The starting design was a nanobody modelled against a bacterial protein of the alpha/beta hydrolase family, with all three of its binding loops on the target. Every structure and every effect on binding described here came from computational prediction, not from laboratory measurement.

Target sequence: MTDVIFVHGALVRDGAWWWRPTADLLEARAGLRSRALALPSCGETADPGRASDPASPRSAPAADAPPAPGLVEDAAALRRLLDDVEDDVVVVAHSYGGTVVAEAGRHPAVARLLLVSSYLPDVGATQASLLADEPDPVAIGDAGGGLLALEGHDAGSFGARFLQDADPVVQREAWSRVTGQSAGAFVTPTTAAGWQGVDSTYLVCADDRSTTPELQRRHAARATRSVELPTGHHPFVTRPDLVAEQVLARRS

Starting nanobody: QVQLQESGGGLVQAGGSLRLSCAASGHTRRIFDVGWFRQAPGKEREFVGAIIEVIGLKSYADSVKDRFTISRDNAKNTVYLEMNNLKPEDTAVYYCAARRNGYPEDYDEEAWDYWGQGTQVTVSS

In silico complex, binder last:
Amino acid sequence: MTDVIFVHGALVRDGAWWWRPTADLLEARAGLRSRALALPSCGETADPGRASDPASPRSAPAADAPPAPGLVEDAAALRRLLDDVEDDVVVVAHSYGGTVVAEAGRHPAVARLLLVSSYLPDVGATQASLLADEPDPVAIGDAGGGLLALEGHDAGSFGARFLQDADPVVQREAWSRVTGQSAGAFVTPTTAAGWQGVDSTYLVCADDRSTTPELQRRHAARATRSVELPTGHHPFVTRPDLVAEQVLARRS
Amino acid sequence: QVQLQESGGGLVQAGGSLRLSCAASGHTRRIFDVGWFRQAPGKEREFVGAIIEVIGLKSYADSVKDRFTISRDNAKNTVYLEMNNLKPEDTAVYYCAARRNGYPEDYDEEAWDYWGQGTQVTVSS
């Protein structure tokens, strides 16, 4: 029985690590079981520990390998997970994860969405076009081999921008999980808007230094309701109590 | 509105190098991509290369792919076209173009919102 599915954001690996503090609270407070999706576009489905340098993209596959997985494959992975669960699931999506939810389309197992500093794109949007709306975008660049990577960061500067509300140990562990991601995650247009017609709560991260609260509030206006949190970009790591509260808030 | 100004054109010998600049001014926020096009005398304007601003992803026409490089300086709102190993066939007026809403790999000139006035590149044999 799966009650919650988590969908992580762009340019990171080890999805379960990001959600563990929140998942533990949901189990302790309400006995909820959860699963964390590992996005194929971030290289997680084959060898999750292969790349040791978070700033280095994965090596290009052999010349005869199939194209690297992108948004389509990320959405398909979410749909496969949803096909394996019973009804009444809450999907919790972070950042790019909302674009994955959109592309996956409407699914009868999903009762609600919880969108954390995330996107509710119209059909035909690309993640690149959504990021272009940002007044202070995170630096991302072409890393070769069909991959994009975070640019201009080390462990310290990453922590300051993405996890300023976490202690340095957590910042360094998060930095070790930054990875390259298929360009297809960013440039493939959505063919569905799976958030439409689904009950949703948007969590606005009011101190977010990577996705500005201004951009978040534009997307939040498309959700059923919104709540503002006094957190940086990753409340499910730094204030898992606040995220868990919102997962539980509309259960009977 | 966005205004685009090309510079750096000129006369160069075959095998030589030249760097073009495209400086953007005005309401430059939320530019999706910046592209380079060229038009030889008597021919249609053709795509040369582009960069998606927010993710740095670059694309090139096959005819220039290993000789031309696009880069950017975000502090100056400027995109560059570095042209190496120039050939007489590269002789053209070079234009930069920009758009706020783009679809990757849509290089038809009608899909682009803003255009510079062009800079002449002449490659002598």
């Amino acid at each position: 029985m799966t009650d919650v599915i988590f969908v992580h954001g762009a340019l990171v690996r080890d999805g379960a690590w990001w959600w563990r503090p929140t998942a533990d609270l949901l189990e302790a407070r309400a006995g909820l079981r959860s699963r964390a999706l590992a996005l194929p576009s971030c290289g997680e489905t084959a060898d999750p520990g292969r790349a040791s340098d978070p700033a280095s993209p994965r090596s290009a596959p052999a010349a005869d390998a199939p194209p690297a997985p992108g948004l389509v494959e990320d959405a398909a992975a979410l749909r496969r997970l949803l096909d394996d669960v019973e009804d009444d699931v809450v999907v919790v999506a972070h950042s790019y994860g909302g674009t994955v939810v959109a592309e996956a389309g409407r699914h009868p197992a999903v009762a609600r969405l919880l969108l954390v500093s995330s996107y509710l794109p119209d059909v035909g949007a690309t993640q690149a076009s959504l990021l272009a709306d940002e007044p202070d975008p995170v630096a991302i660049g072409d890393a070769g081999g069909g991959l994009l990577a975070l640019e201009g960061h080390d462990a310290g500067s990453f922590g300051a921008r993405f996890l300023q509300d976490a202690d340095p140990v957590v910042q360094r562990e998060a930095w070790s999980r930054v990875t390259g991601q298929s360009a297809g995650a960013f440039v493939t247009p959505t063919t569905a808007a799976g958030w439409q017609g689904v009950d949703s709560t948007y969590l606005v991260c009011a101190d977010d230094r990577s996705t500005t609260p201004e951009l978040q509030r534009r997307h939040a206006a498309r959700a059923t309701r919104s709540v503002e949190l006094p957190t940086g970009h990753h409340p499910f790591v730094t204030r898992p109590d606040l995220v868990a509260e919102q997962v539980l808030a509309r259960r009977s | 509105q966005v205004q685009l100004q090309e510079s750096g054109g000129g006369l160069v010998q075959a095998g030589g190098s030249l760097r073009l600049s495209c400086a953007a001014s005005g309401h430059t926020r939320r530019i999706f991509d910046v592209g380079w096009f060229r038009q030889a005398p008597g021919k249609e304007r053709e795509f040369v290369g582009a960069i998606i601003e927010v993710i740095g992803l670059k694309s090139y026409a096959d005819s220039v792919k290993d000789r031309f490089t696009i880069s950017r300086d975000n502090a100056k709102n400027t995109v560059y076209l570095e042209m190496n190993n120039l050939k007489p066939e590269d002789t053209a007026v070079y234009y930069c173009a920009a758009r706020r809403n783009g679809y990757p790999e849509d290089y038809d000139e009608e899909a682009w919102d803003y255009w510079g006035q062009g800079t002449q590149v002449t490659v002598s044999s």

Residues are numbered sequentially along each chain, not by an antibody scheme. In CDR1, Arg29 lay against target Pro135, and Phe32 against Ala128 and Ser129. Arg30 hydrogen-bonded to the backbone of target Asp133 and sat near the like charge of target Arg218. In CDR2, Val54 met the target's helical Ala128, Leu131 and Ala132, Ile55 met Ala128, Ile140, Leu148 and Phe186, and Leu57 met Leu148 and Ala183. In CDR3, Tyr103 and Pro104 rested on target Pro189 and Val187, respectively.

The first candidate carried Lys58→Ala in CDR2 and Arg100→Leu in CDR3. The lysine had only grazed target Asp142, and the arginine had no lasting contact. The predicted consequence was stronger binding, and this became the working design. Neither new residue engaged the target, but binder Arg30 moved its hydrogen bond to the backbone of target Pro135, settled against Pro137 and left the vicinity of Arg218. Relief of charge repulsion may have helped, although neither substitution could be credited alone.

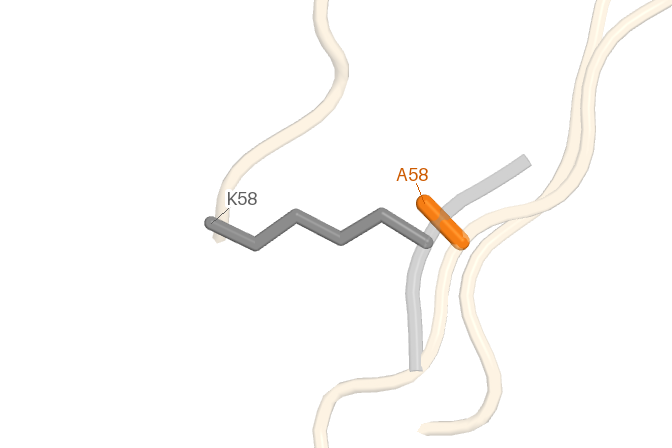
Lys58→Ala, with the old side chain gray and the new one orange; target residues, blue in these close-ups, are too distant to be drawn here. Each close-up shows one of several predicted models, with close polar atoms joined by dashes; only those that persist from model to model count as bonds in the text.

The second candidate combined Arg30→Tyr with Val54→Leu. The arginine held target Pro135 and Pro137, while the valine sat among Ala128, Leu131, Ala132 and Pro137. The pair severely compromised predicted affinity and was dropped. The nanobody could no longer be placed reliably, so no new contacts could be read. The longer leucine may have crowded the helix, or the arginine's hydrogen bond may have been missed.

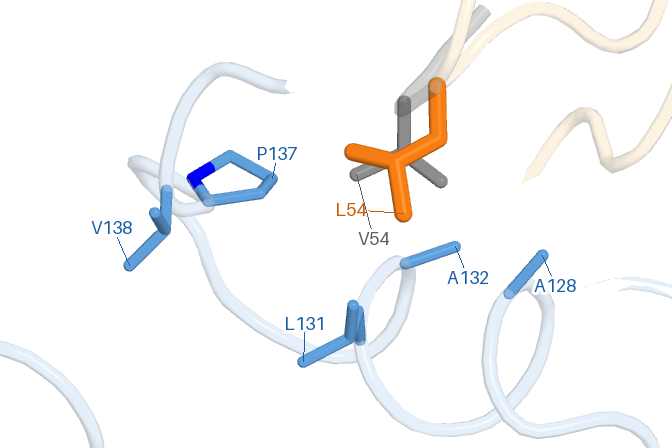
Val54→Leu beside target Ala128, Leu131, Ala132, Pro137 and Val138.

Next came Ile55→Val and, in CDR3, Gly102→Ala. The isoleucine touched target Ile140, Leu148 and Phe186, whereas the glycine had no regular partner. Against the working design, computed binding was far worse, and neither was kept. Val55 touched target Ala128, Ile140 and Leu148 but not Phe186, Ala102 merely brushed Thr126 and Ser129, and binder Arg30 lost its hydrogen bond. One carbon shorter than isoleucine, valine plausibly left the hydrophobic patch underfilled.

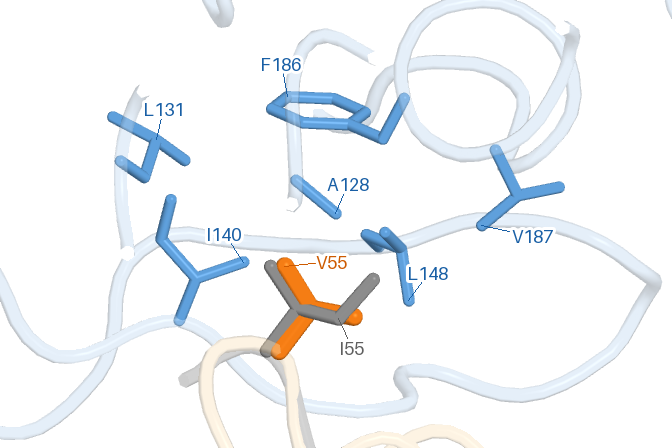
Ile55→Val among target residues including Ala128, Ile140, Leu148 and Phe186.

The fourth candidate introduced Gly102→Lys and Trp112→Phe, at CDR3 positions that had no stable hold on the target. This sequence was predicted to bind more tightly and became the working design. Lys102 lay along target Ser129 and Ala132 and formed a salt bridge with Asp133, while Phe112 stayed out of contact. Binder Tyr103 gained target Ala125 and Ser129, and binder Arg29 took over the bond to the Pro135 backbone from Arg30, which also left Pro137. The lysine seemed the likelier contributor, since its hydrocarbon stem can cover a helix surface while its amine reaches a carboxylate.

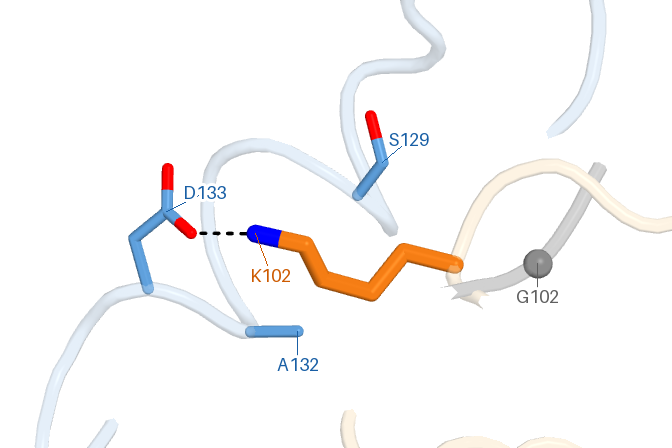
Gly102→Lys beside target Ser129, Ala132 and Asp133.

Phe32→Asp and Val54→Phe altered two residues that shared target Ala128 and Ala132, the valine also touching Leu131 and Pro137. The modelled consequence was greatly weakened binding, and the candidate was discarded. No dependable bound arrangement emerged. A carboxylate would be poorly solvated against alanines, and an aromatic ring might not fit the valine's space, so either could have been responsible.

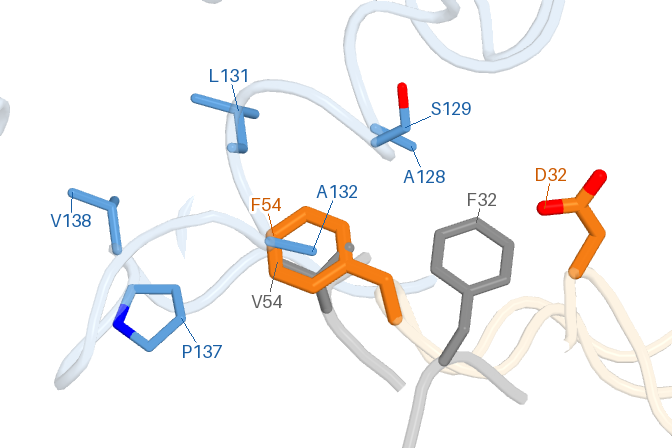
Val54→Phe and Phe32→Asp with target residues including Ala128, Leu131, Ala132 and Pro137.

The sixth candidate paired Lys102→Ser with Asp108→Ser in CDR3. The lysine engaged target Ser129, Ala132 and Asp133, while the aspartate made no persistent contact. These substitutions sharply reduced expected affinity and were not retained. Ser102 only skimmed target Ser129, which suggested that a short, neutral side chain could replace neither the lysine's packing nor its salt bridge.

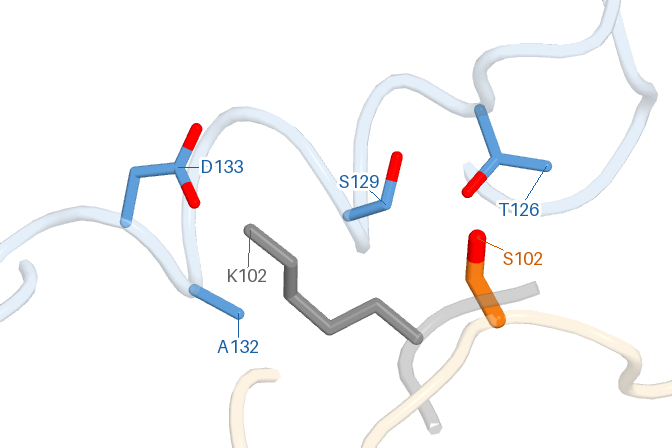
Lys102→Ser beside target Thr126, Ser129, Ala132 and Asp133.

Val54→Leu was then tried with Leu57→Pro. The valine adjoined target Ala128, Leu131, Ala132 and Pro137, and Leu57 covered target Leu148 and Ala183. The prediction was far worse than for the working design, which stood. The binding geometry was too uncertain to assign contacts. Proline may have distorted the CDR2 backbone, although the recurrence of leucine at position 54 also pointed to crowding.

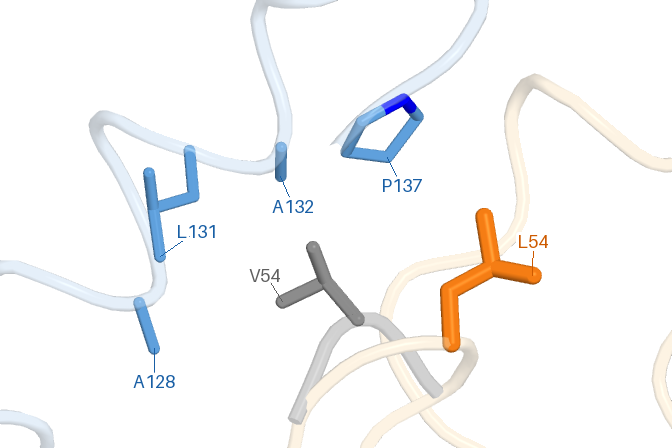
Val54→Leu, laid onto the earlier design's pose, with target Ala128, Leu131, Ala132 and Pro137.

The eighth candidate changed CDR3 neighbours, Asn101→Asp and Lys102→Asn. Only the lysine had held the target, at Ser129, Ala132 and Asp133. The sequence was predicted to bind more loosely and was set aside. Asp101 found no partner, while Asn102 touched target Ser129 and hydrogen-bonded to Thr126. Binder Arg30 reclaimed the Pro135 backbone bond from Arg29 and met target Ala132 and Pro137. These contacts apparently made up only in part for the lost salt bridge.

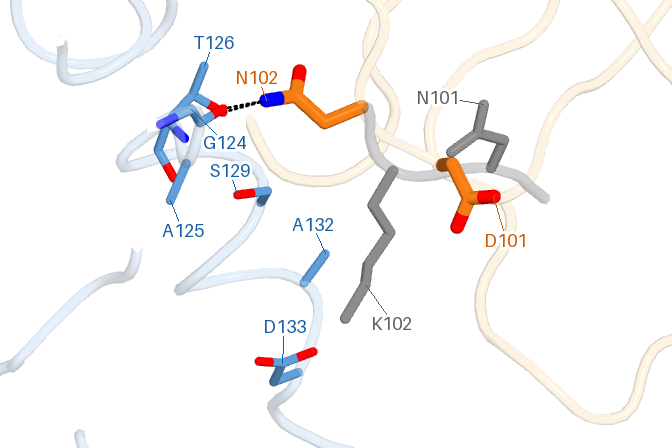
Lys102→Asn and Asn101→Asp with target residues including Thr126, Ser129, Ala132 and Asp133.

Arg29→Phe and Lys102→Arg replaced, respectively, the residue bonded to the backbone of target Pro135 and the one paired with Asp133. The computed consequence was much weaker binding, and both were rejected. Without a trustworthy placement, contacts could not explain the result. Phenylalanine's side chain cannot donate a hydrogen bond, and arginine keeps lysine's charge in a bulkier form, but their effects could not be separated.

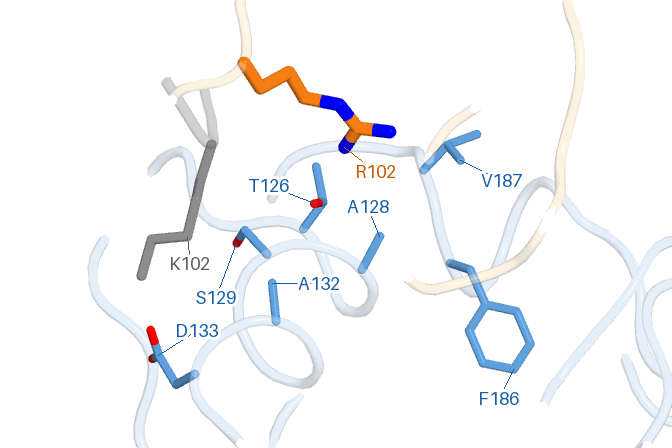
Lys102→Arg, laid onto the earlier design's pose, with target residues including Ser129, Ala132 and Asp133.

The tenth candidate contained Phe32→Val and Val54→Met. Both original residues leaned on target Ala128 and Ala132, with Val54 extending to Leu131 and Pro137. The pair cost a great deal of predicted affinity and was not carried forward. The model gave no reliable complex. Hydrophobicity alone seemed insufficient, as both replacements were nonpolar but differed in shape from the originals.

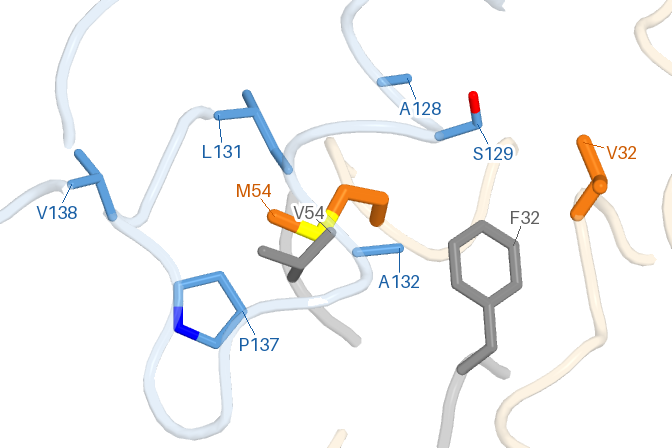
Val54→Met and Phe32→Val with target residues including Ala128, Leu131, Ala132 and Pro137.

Val54→Thr, facing that same cluster of target residues, was combined with Tyr103→His, where the tyrosine covered target Ala125 and Ser129. Modelled binding fell far below that of the working design, which remained in place. Thr54 hydrogen-bonded to the backbone of target Ala128 and kept Leu131 and Ala132 but lost Pro137, and His103 disengaged. Threonine is close to valine in size, so the cost of burying a hydroxyl, the loss of tyrosine packing, or both probably outweighed the new bond.

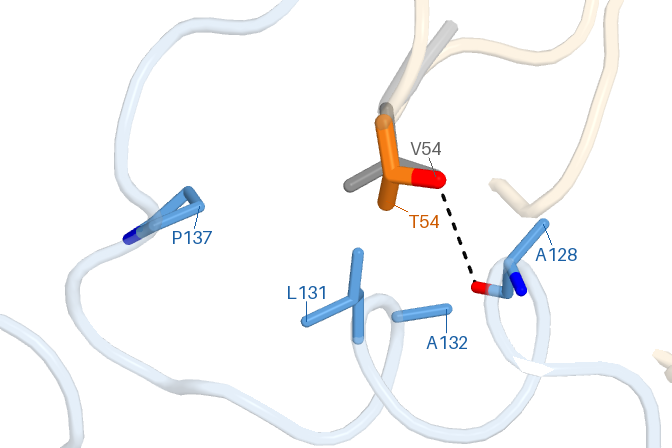
Val54→Thr beside target Ala128, Leu131, Ala132 and Pro137.

The twelfth candidate brought together Phe32→Ser and Lys102→Gly. The ring had rested on target Ala128 and Ala132, and the lysine had spanned Ser129, Ala132 and Asp133. This sequence was expected to bind far more loosely and was abandoned. Neither small replacement kept hold of the target. Binder Arg29 also lost its hydrogen bond and Tyr103 its packing, suggesting that contacts on the helix helped to steady their neighbours.

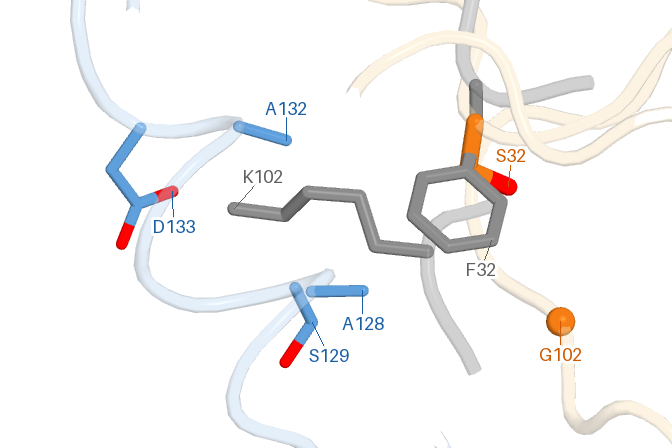
Phe32→Ser and Lys102→Gly with target Ala128, Ser129, Ala132 and Asp133.

Glu53→Met in CDR2 and Tyr107→Phe in CDR3 involved residues without sustained target contact. The predicted consequence was strengthened binding, and the candidate became the working design. Neither new side chain engaged the target, so contacts did not explain the gain. An indirect effect on loop shape or overall charge was possible.

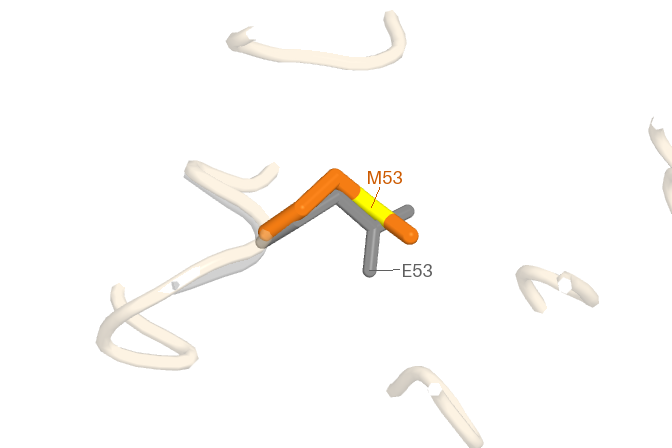
Glu53→Met, with no target residue near enough to be drawn.

The fourteenth candidate carried Phe32→Met and Tyr103→Val. The phenylalanine lay on target Ala128 and Ala132, and the tyrosine on Gly124, Ala125 and Ser129. The substitutions heavily compromised computed affinity and were dropped. Met32 touched only target Ser129, Val103 lost contact, and binder Lys102 gave up its salt bridge with Asp133. The broad rings probably covered these small target residues better than the aliphatic replacements could.

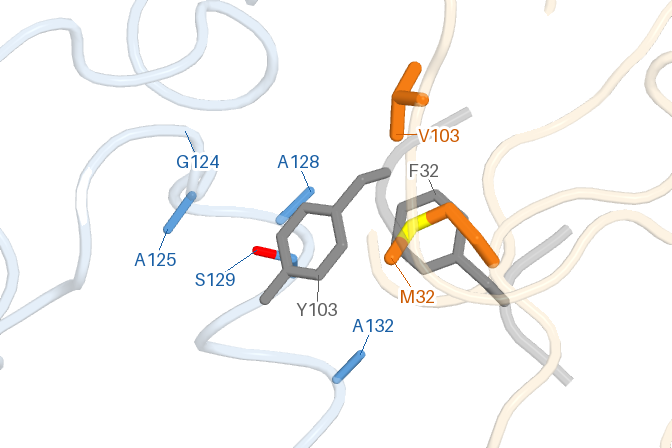
Phe32→Met and Tyr103→Val with target Gly124, Ala125, Ala128, Ser129 and Ala132.

The best design overall was therefore the thirteenth candidate, which had accumulated Glu53→Met, Lys58→Ala, Arg100→Leu, Gly102→Lys, Tyr107→Phe and Trp112→Phe. It was predicted to bind far better than the starting nanobody, and its interface was modelled with confidence.

Final nanobody: QVQLQESGGGLVQAGGSLRLSCAASGHTRRIFDVGWFRQAPGKEREFVGAIIMVIGLASYADSVKDRFTISRDNAKNTVYLEMNNLKPEDTAVYYCAARLNKYPEDFDEEAFDYWGQGTQVTVSS

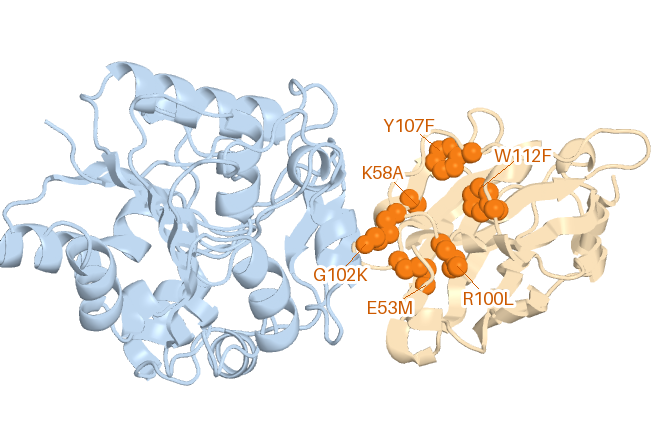
The whole final complex, with the target pale blue, the binder pale orange and the side chains that differ from the start as orange spheres.

For this target, the predictions favoured closely fitted nonpolar side chains around the helix bearing Ala128 and Ala132. Binder position 54 suited a compact valine, position 55 an isoleucine long enough to reach target Phe186 as well as Ile140 and Leu148, and position 57 a leucine over Leu148 and Ala183. Aromatic rings at binder positions 32 and 103 covered the target's small residues, and a lysine at 102 paired with target Asp133. In the final model, framework Arg72 also bonded to the backbone of target Ile140 and formed a salt bridge with Glu151, although it was never varied.

The predictions disfavoured larger or polar residues at binder position 54, a shorter one at 55, proline at 57, removal of Phe32 or Tyr103, and replacement of Lys102. Because every substitution came with a partner, these preferences remained inferences, best supported at positions 32, 54 and 102, where several different candidates agreed.